The target is a DUF4926 domain-containing protein from Mycobacteriaceae.

Target sequence: MKAREWDSVVLTVDVPGAFRDNIPKGTTGVVIEAYEQPTEGYAVDVSIPDESSLSGFQYDNVILYPDQFDVVPTDSP

Starting antibody Fv, numbered sequentially along each chain: VH: QVQLVQSGAEVKKPGASVKVSCKASGYRFTVYYINWVRQAPGQGLEWMGNIHAGDGETNYNEKFKNRVTMTRDTSTSTVYMELSSLRSEDTAVYYCARGTVGFFQYWGQGTLVTVSS VL: DIVMTQSPDSLAVSLGERATINCKSSQSLLFSGGRINRLTWYQQKPGQPPKLLIYWGSIRASGVPDRFSGSGSGTDFTLTISSLQAEDVAVYYCQNFRKGRATFGGGTKVEIK

Backbone model:
Amino acid sequence: MKAREWDSVVLTVDVPGAFRDNIPKGTTGVVIEAYEQPTEGYAVDVSIPDESSLSGFQYDNVILYPDQFDVVPTDSP
Amino acid sequence: QVQLVQSGAEVKKPGASVKVSCKASGYRFTVYYINWVRQAPGQGLEWMGNIHAGDGETNYNEKFKNRVTMTRDTSTSTVYMELSSLRSEDTAVYYCARGTVGFFQYWGQGTLVTVSS
Amino acid sequence: DIVMTQSPDSLAVSLGERATINCKSSQSLLFSGGRINRLTWYQQKPGQPPKLLIYWGSIRASGVPDRFSGSGSGTDFTLTISSLQAEDVAVYYCQNFRKGRATFGGGTKVEIK
Repeated sequence: MKAREWDSVVLTVDVPGAFRDNIPKGTTGVVIEAYEQPTEGYAVDVSIPDESSLSGFQYDNVILYPDQFDVVPTDSP
Repeated sequence: QVQLVQSGAEVKKPGASVKVSCKASGYRFTVYYINWVRQAPGQGLEWMGNIHAGDGETNYNEKFKNRVTMTRDTSTSTVYMELSSLRSEDTAVYYCARGTVGFFQYWGQGTLVTVSS
Repeated sequence: DIVMTQSPDSLAVSLGERATINCKSSQSLLFSGGRINRLTWYQQKPGQPPKLLIYWGSIRASGVPDRFSGSGSGTDFTLTISSLQAEDVAVYYCQNFRKGRATFGGGTKVEIK
């Protein structure tokens, strides 16, 4: 498995989202579930910068495959 | 492990409001959406909307947009759904469900709301 | 606005026989470059919340017996119970999730013949 639950990741390609047609390369997120079937895959909660929203962000849950993200260190306490 | 526990049944008159709670445990609350789905007696399932538990971002079904408010309290890991201007057709069981990428794996036990004169 | 149509509305099947439930959507549910159908099947018994059976068209949820299988793609989907057991008496719902909205089929009641 390329990643574990709670790993931080960054998208290396554009992917479709649950709430929107496209989530761009460079979007960051957190792995919330890892799947072995039908193939290695990951549910990720992504944070999308959006100045028009109250929080400054919109969110989505996406499925990522190993070739669609890089794992990044989450070393902030 | 993962549990969603809802508040108890309520009886309301037309025109009143109801606020249903959904307390989550057994997982990291702030990175998931909580969805609300209702089911009128003998009828199918109807999605009302969801809320991102981390920052309170909401997405509502247009049918309920002017009458529903969803909120959360991260200190108690609880989501709330308030439906105002109740009508008899709002009589239903109201469920909270944790969604992951288009499917709802964990469901609350349901809350019966009865709207009658 | 996606319409989900389930058939039949009710189904009576002898123990050990096959039950087949169909779900048709008004629009294709294929996403992620044709990798995923956003179609889910739930089982609901009286007085209980729905229980997840199948997600992404064909993947069994954890703990779901092998006799349950999902098939189909795009707009036409099938839930199959290969050998009906007494505990499978329930209402079955299909569900899609598209553009931030979930839509459910009308349900199929499965009974023992």

Every structure and binding effect described here is computed, not measured.

## Step 1: heavy-chain F103Y

Heavy-chain F103, in CDR-H3, only grazes target Y35. Basically, F103Y pushes predicted binding upward, and the variant becomes the parent sequence. The tyrosine packs against target Y35 and hydrogen-bonds to it, while light-chain Y55 settles against the same ring. The added hydroxyl probably secures a loose contact.

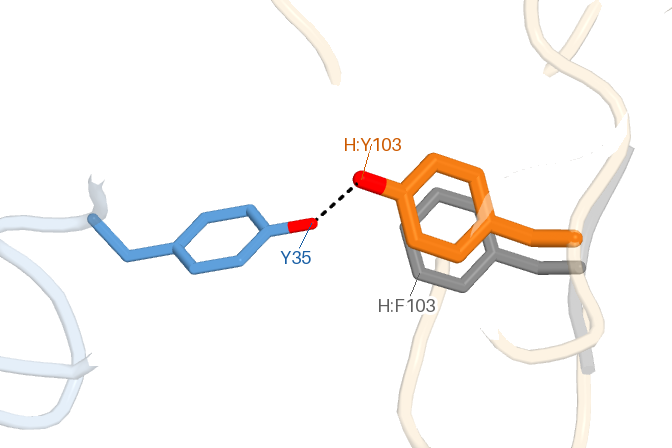
Heavy-chain F103Y beside target Y35, with the old side chain gray, the new one orange and the target blue. Dashes in these pictures mark polar contacts in a single prediction; the text counts only contacts that most of the models share.

## Step 2: heavy-chain V31T/D55P

In CDR-H1, V31 rests on target I32 and D45; in CDR-H2, D55 hydrogen-bonds to target S55 and touches Y59. The modelled grip of V31T/D55P loosens, so the parent stays. Threonine contacts target W6 instead, and proline keeps only Y59. Either the lost packing or the lost hydrogen bond could be responsible.

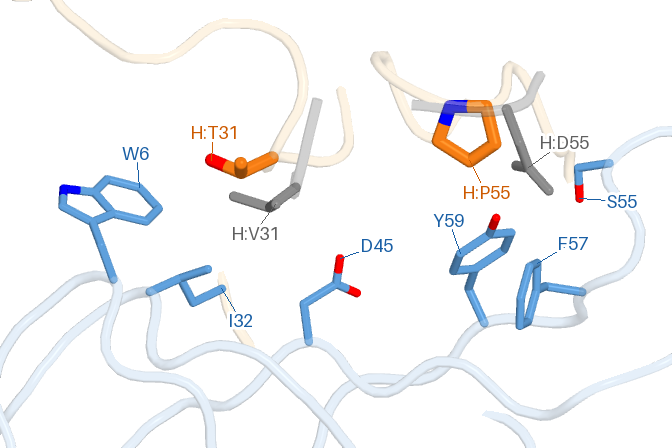
Heavy-chain V31T/D55P with target W6, I32, D45, S55 and Y59.

## Step 3: light-chain R35S/Y55H

R35 in CDR-L1 lies against target Y65, and framework Y55 against target Y35. The computed binding call for R35S/Y55H is a loss, and the pair is dropped. Both smaller residues scarcely reach their partners, and light-chain I36 shifts from target I63 to Y65. Thinner packing around the target tyrosines is a plausible cause.

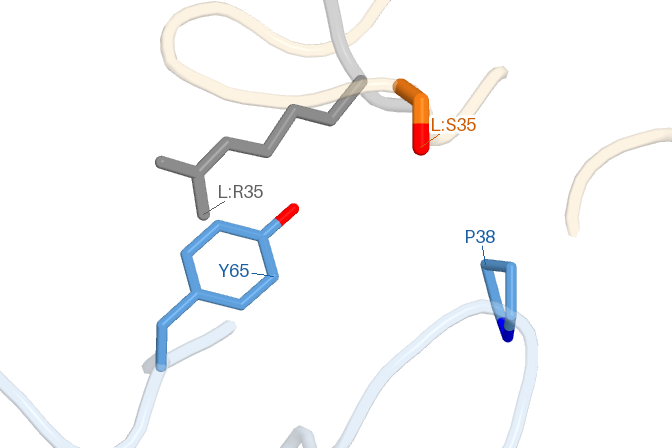
Light-chain R35S with target P38 and Y65.

## Step 4: light-chain Y55L/G100W

Framework Y55 touches target Y35, while G100 in CDR-L3 shares a backbone hydrogen bond with target A18. With Y55L/G100W, predicted binding deteriorates sharply versus the parent sequence, which is kept. No reliable pose emerges, so there are no contacts to interpret. Tryptophan may simply not fit where the backbones approach so closely.

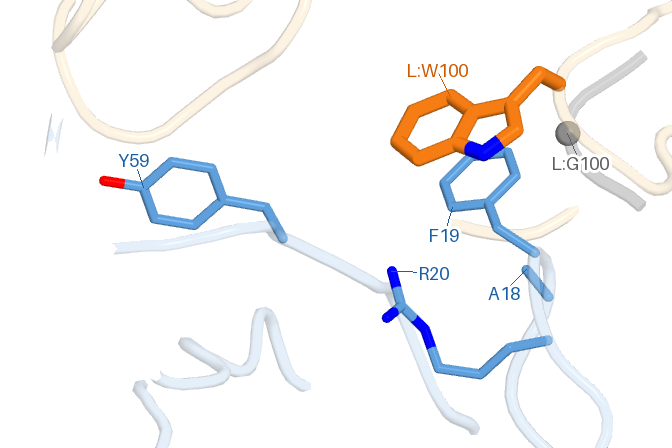
Light-chain G100W with target A18, F19, R20 and Y59.

## Step 5: heavy-chain D55E / light-chain G100A

Heavy-chain D55 hydrogen-bonds to target S55, and light-chain G100 to the target A18 backbone. The pair pushes predicted binding downward and is discarded. Glutamate bonds to target Y59 instead; alanine keeps the backbone bond and touches target F19. Heavy-chain N59 leaves F19 and heavy-chain V101 loses its backbone bond to target N61, suggesting that even small additions unsettle the fit.

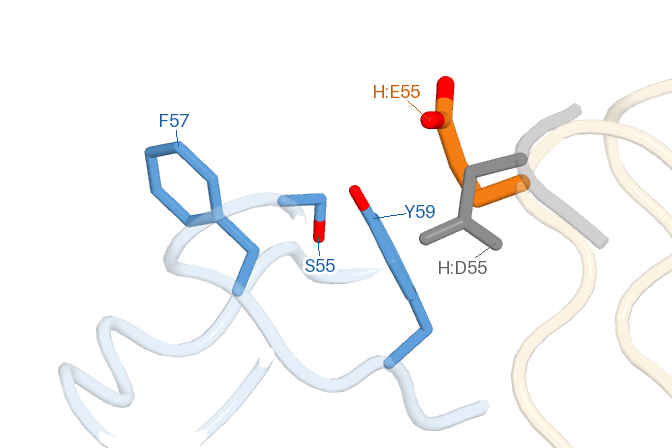
Heavy-chain D55E with target S55, F57 and Y59.

## Step 6: light-chain R98Y/K99R

In CDR-L3, R98 brushes target A18, and K99 bonds to it backbone to backbone. The predicted grip of R98Y/K99R tightens greatly, making this the parent sequence. R99 keeps the backbone bond and adds a salt bridge to target D21, while Y98 remains peripheral. Arginine's broad guanidinium suits a carboxylate and is the likelier contributor, though the substitutions are not tested separately.

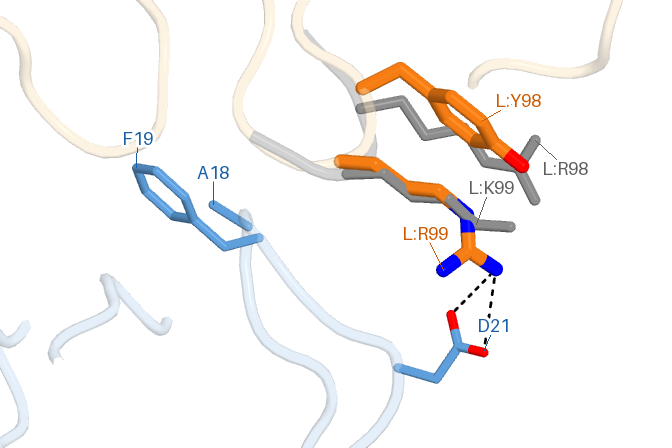
Light-chain R98Y/K99R with target A18, F19 and D21.

## Step 7: heavy-chain H52D

H52 in CDR-H2 hydrogen-bonds to target D45 and leans on target Y59. The computed call for H52D is a large loss, so histidine stays. The complex cannot be placed with confidence, but the chemistry suggests a reason: a hydrogen-bonding partner for target D45 has become a like charge.

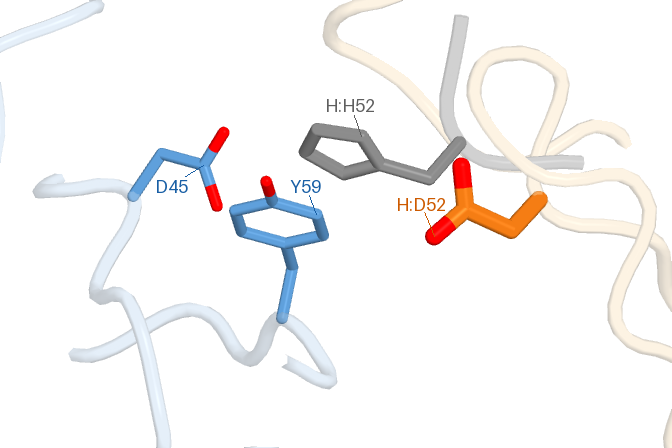
Heavy-chain H52D with target D45 and Y59.

## Step 8: heavy-chain T100F

T100 in CDR-H3 sits against target I32. With T100F, modelled binding deteriorates markedly, and the parent is retained. The ring reaches target A43, V44 and N61 as well as I32, but CDR-H1 loses contacts, including the bond from heavy-chain Y32 to the target I32 backbone. The bulk probably wedges the neighbouring loop away.

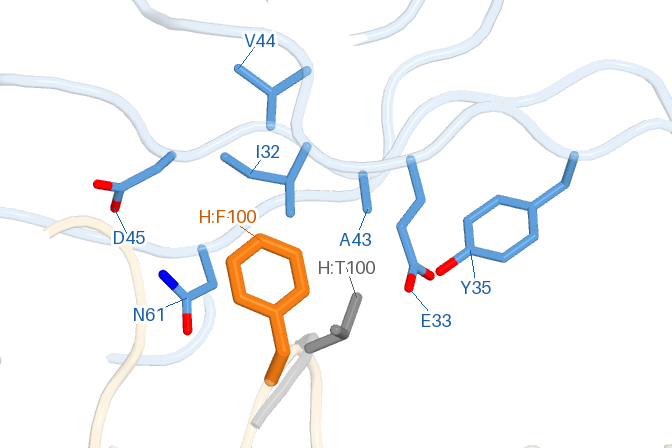
Heavy-chain T100F with target I32, A43, V44 and N61.

## Step 9: light-chain F31L

F31 in CDR-L1 has no persistent contact with the target. F31L pushes predicted binding far downward and is rejected. Leucine touches target P16, and the heavy chain gains contacts at target E33 and V62 while losing packing at V30, I32 and D45. The pose may have shifted, but the local contacts do not explain so large a drop.

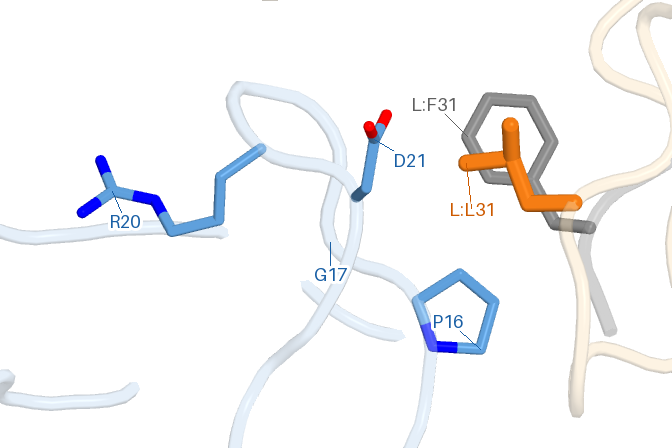
Light-chain F31L near target P16, G17, R20 and D21, with the old binder laid onto the new pose.

## Step 10: heavy-chain T100V/Q105N

Within CDR-H3, T100 touches target I32 and Q105 has no stable partner. The modelled grip of T100V/Q105N tightens, and both enter the parent sequence. Valine stays on I32, asparagine just reaches target E33, and light-chain F31 and R38 pick up target P16 and A18, respectively. Valine keeps threonine's shape without the hydroxyl, which plausibly suits a hydrophobic partner, though either substitution could contribute.

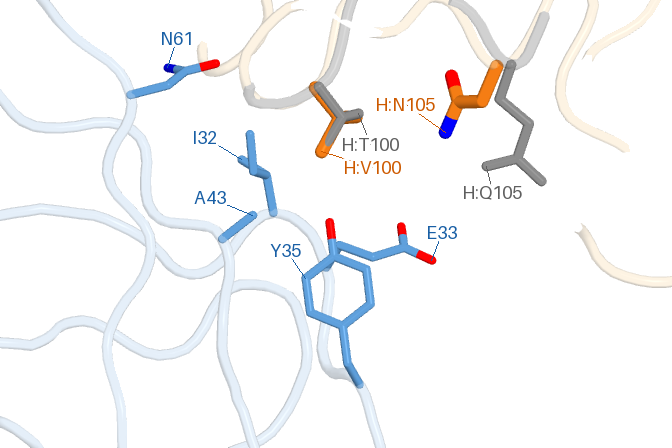
Heavy-chain T100V/Q105N with target I32, E33 and their neighbours.

## Step 11: heavy-chain N59F / light-chain F97W

Heavy-chain N59 in CDR-H2 and light-chain F97 in CDR-L3 both meet target F19, with F97 also on A18. The predicted binding call is essentially no change, so neither is adopted. Both new rings contact F19, and tryptophan hydrogen-bonds to the target A18 backbone. Light-chain R38 and R99 lose their own bonds there, so gains and losses seem to cancel.

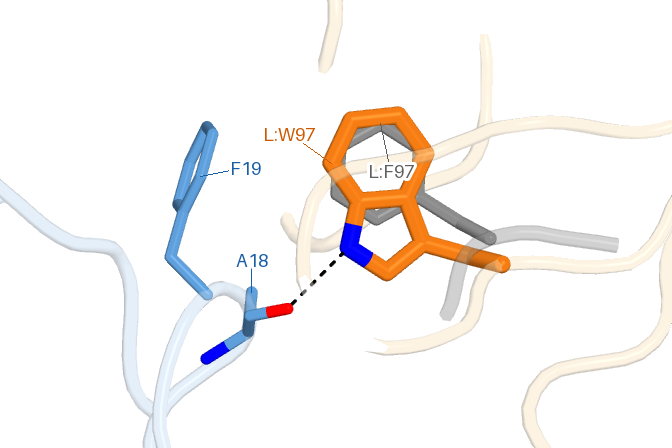
Light-chain F97W with target A18 and F19.

## Step 12: heavy-chain V31A / light-chain R99K

Heavy-chain V31 covers target V30 and I32, while light-chain R99 holds target A18 and D21. With this pair, computed binding deteriorates steeply, and the parent stands. Alanine makes only glancing contact, and lysine keeps neither the salt bridge nor the backbone bond. This fits a role for arginine in step 6, although the lost valine packing may matter too.

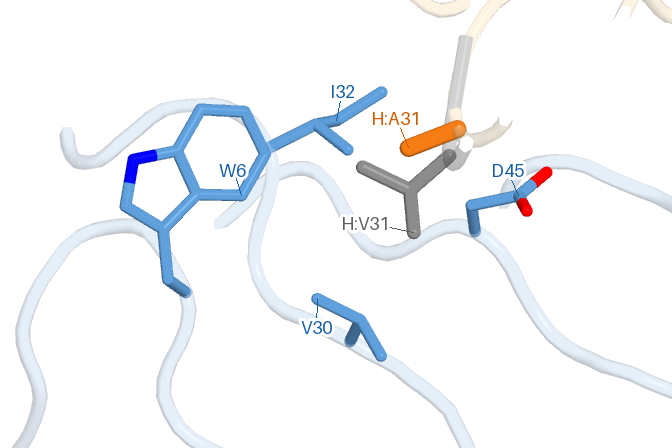
Heavy-chain V31A with target W6, V30, I32 and D45.

## Step 13: heavy-chain R28T/Y33I

In CDR-H1, R28 lies on target W6; Y33 touches target F19, Y59 and N61 and bonds to the Y59 backbone. Basically, R28T/Y33I sends predicted binding far downward, and it is set aside. Threonine still meets W6, but isoleucine loses target Y59, and heavy-chain Y27 and Y32 lose contacts with W6. Position 33 may need an aromatic ring's reach, though its effect is not isolated.

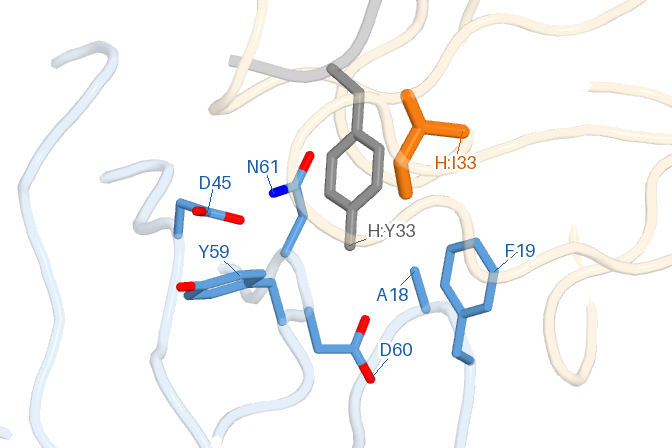
Heavy-chain Y33I with target F19, Y59 and N61.

## Step 14: light-chain F97W/G100Q

F97 rests on target A18 and F19, and G100 bonds to the A18 backbone. The predicted grip of F97W/G100Q loosens severely, leaving the parent in place. Both new residues touch target F19 but give up A18. Since F97W is tolerated with a different partner in step 11, suspicion falls on replacing the glycine.

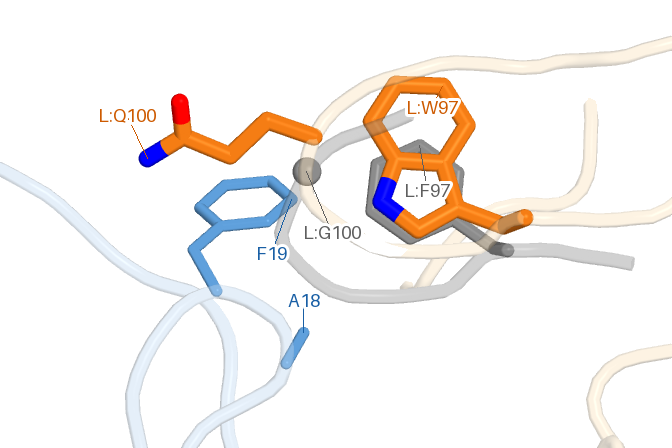
Light-chain F97W/G100Q with target A18 and F19.

## Step 15: heavy-chain V100I / light-chain Y98K

Heavy-chain V100 contacts target I32, and light-chain Y98 skims target A18. With these substitutions, modelled binding holds about steady versus the parent sequence, which is kept. Each new residue repeats its predecessor's contact. Apparently the site on I32 accepts a slightly larger aliphatic group, while light-chain position 98 has little to do.

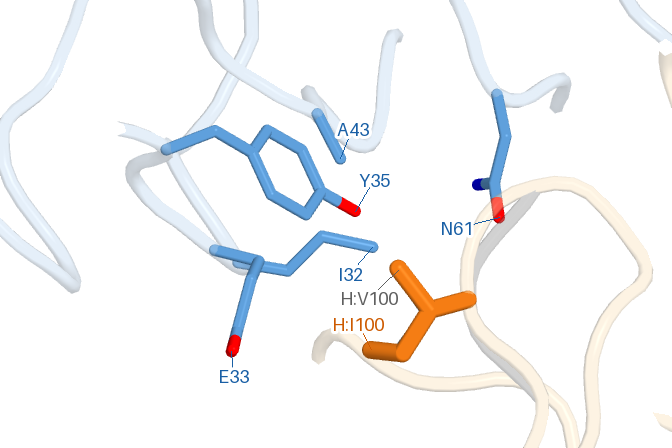
Heavy-chain V100I with target I32, A43 and N61.

## Step 16: heavy-chain G99F

G99 in CDR-H3 makes only marginal contact with target N61. G99F moves predicted binding essentially nowhere and is not carried forward. The ring packs against target F19 and N61, but heavy-chain Y33 loses N61, and light-chain R38 and R99 lose their bonds to target A18. It looks like an even trade.

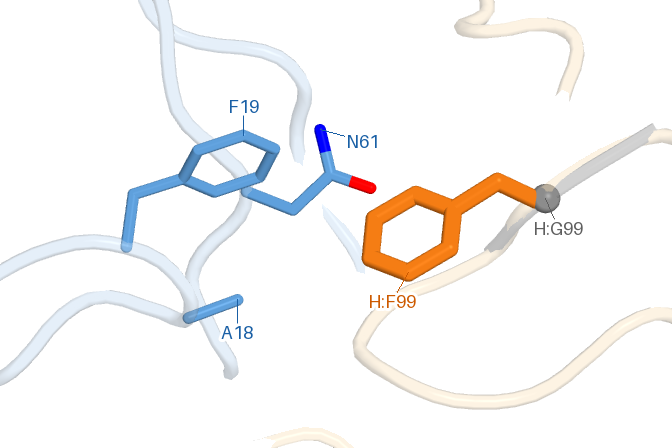
Heavy-chain G99F with target A18, F19 and N61.

## Step 17: heavy-chain Y33W/Y103V

Y33 spans target F19, Y59 and N61, bonding to the Y59 backbone, and Y103 hydrogen-bonds to target Y35. The computed call for Y33W/Y103V is a gain, and it becomes the parent sequence. Tryptophan retains the F19 and Y59 packing without the hydrogen bond, valine has no lasting contact, and heavy-chain E57 shifts its packing to target Q58. The broader indole may compensate for the lost bonds, but the contacts alone do not explain the gain.

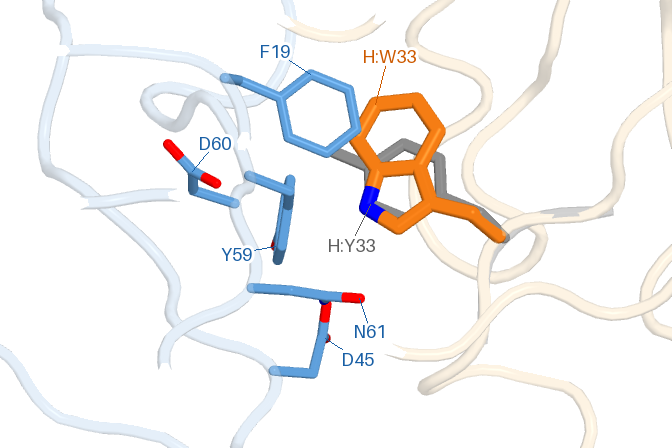
Heavy-chain Y33W with target F19, Y59 and N61.

## Step 18: heavy-chain D55G / light-chain W56F

Heavy-chain D55 bonds to target S55 and touches Y59; light-chain W56, in CDR-L2, covers target Y35, P38 and I63. The modelled grip neither tightens nor loosens appreciably, so the parent stays. Glycine hardly reaches the target, and phenylalanine keeps only Y35. New contacts elsewhere, including a salt bridge from heavy-chain E57 to target R20, may make up the difference.

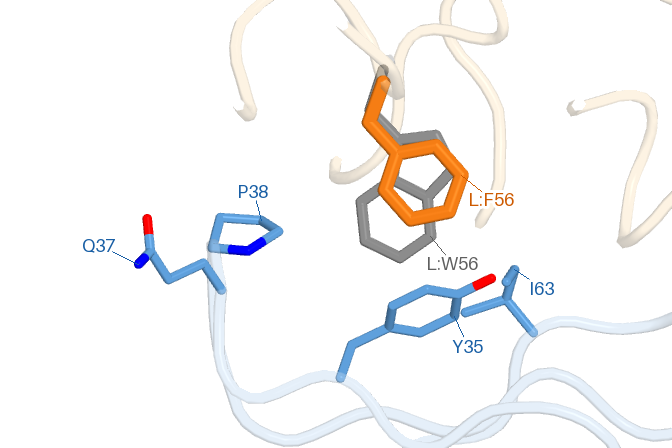
Light-chain W56F with target Y35, Q37, P38 and I63.

## The final design

The best design is the one from step 17, predicted to bind far better than the start. It carries heavy-chain Y33W/T100V/F103V/Q105N and light-chain R98Y/K99R, and its interface is modelled with confidence.

Final sequence: VH: QVQLVQSGAEVKKPGASVKVSCKASGYRFTVYWINWVRQAPGQGLEWMGNIHAGDGETNYNEKFKNRVTMTRDTSTSTVYMELSSLRSEDTAVYYCARGVVGVFNYWGQGTLVTVSS VL: DIVMTQSPDSLAVSLGERATINCKSSQSLLFSGGRINRLTWYQQKPGQPPKLLIYWGSIRASGVPDRFSGSGSGTDFTLTISSLQAEDVAVYYCQNFYRGRATFGGGTKVEIK

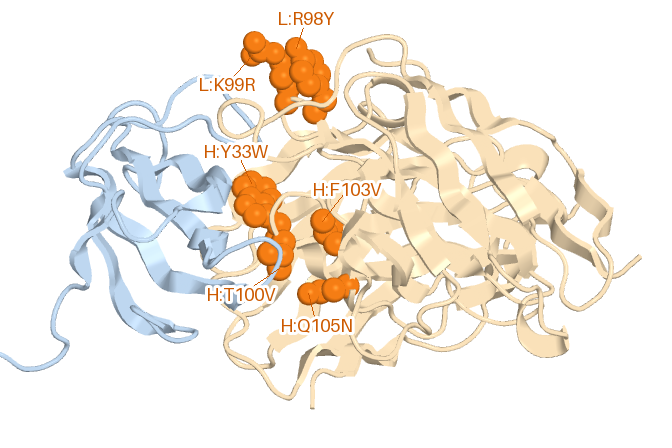
The whole final complex, with the target pale blue, the binder pale orange and side chains that differ from the start as orange spheres.

## What this target wants

Along the target's strands, the predictions favor modest, branched hydrophobic residues against I32: valine at heavy-chain 31, and valine or isoleucine at heavy-chain 100. They favor a large aromatic at heavy-chain 33 to span target F19 and Y59, and histidine at heavy-chain 52 to bond with target D45. In the final model, heavy-chain Y32, V101 and N105 add hydrogen bonds, while light-chain Y55 and W56 cover target Y35.

At the target loop from A18 to D21, the predictions favor close backbone pairing, with arginine at light-chain 99 for the salt bridge and glycine at light-chain 100. Every variant replacing that glycine fares worse, although, as with many of these preferences, the evidence comes from paired substitutions. Light-chain 98 appears permissive, and the hydrogen bond from heavy-chain 103 seems helpful early but is dispensable alongside heavy-chain W33.

The predictions argue against aspartate facing target D45, phenylalanine at heavy-chain 100, and trimming light-chain F31 to leucine merely because it looks idle. Added contacts are not enough in themselves, since a bulkier residue often gains them at its neighbours' expense.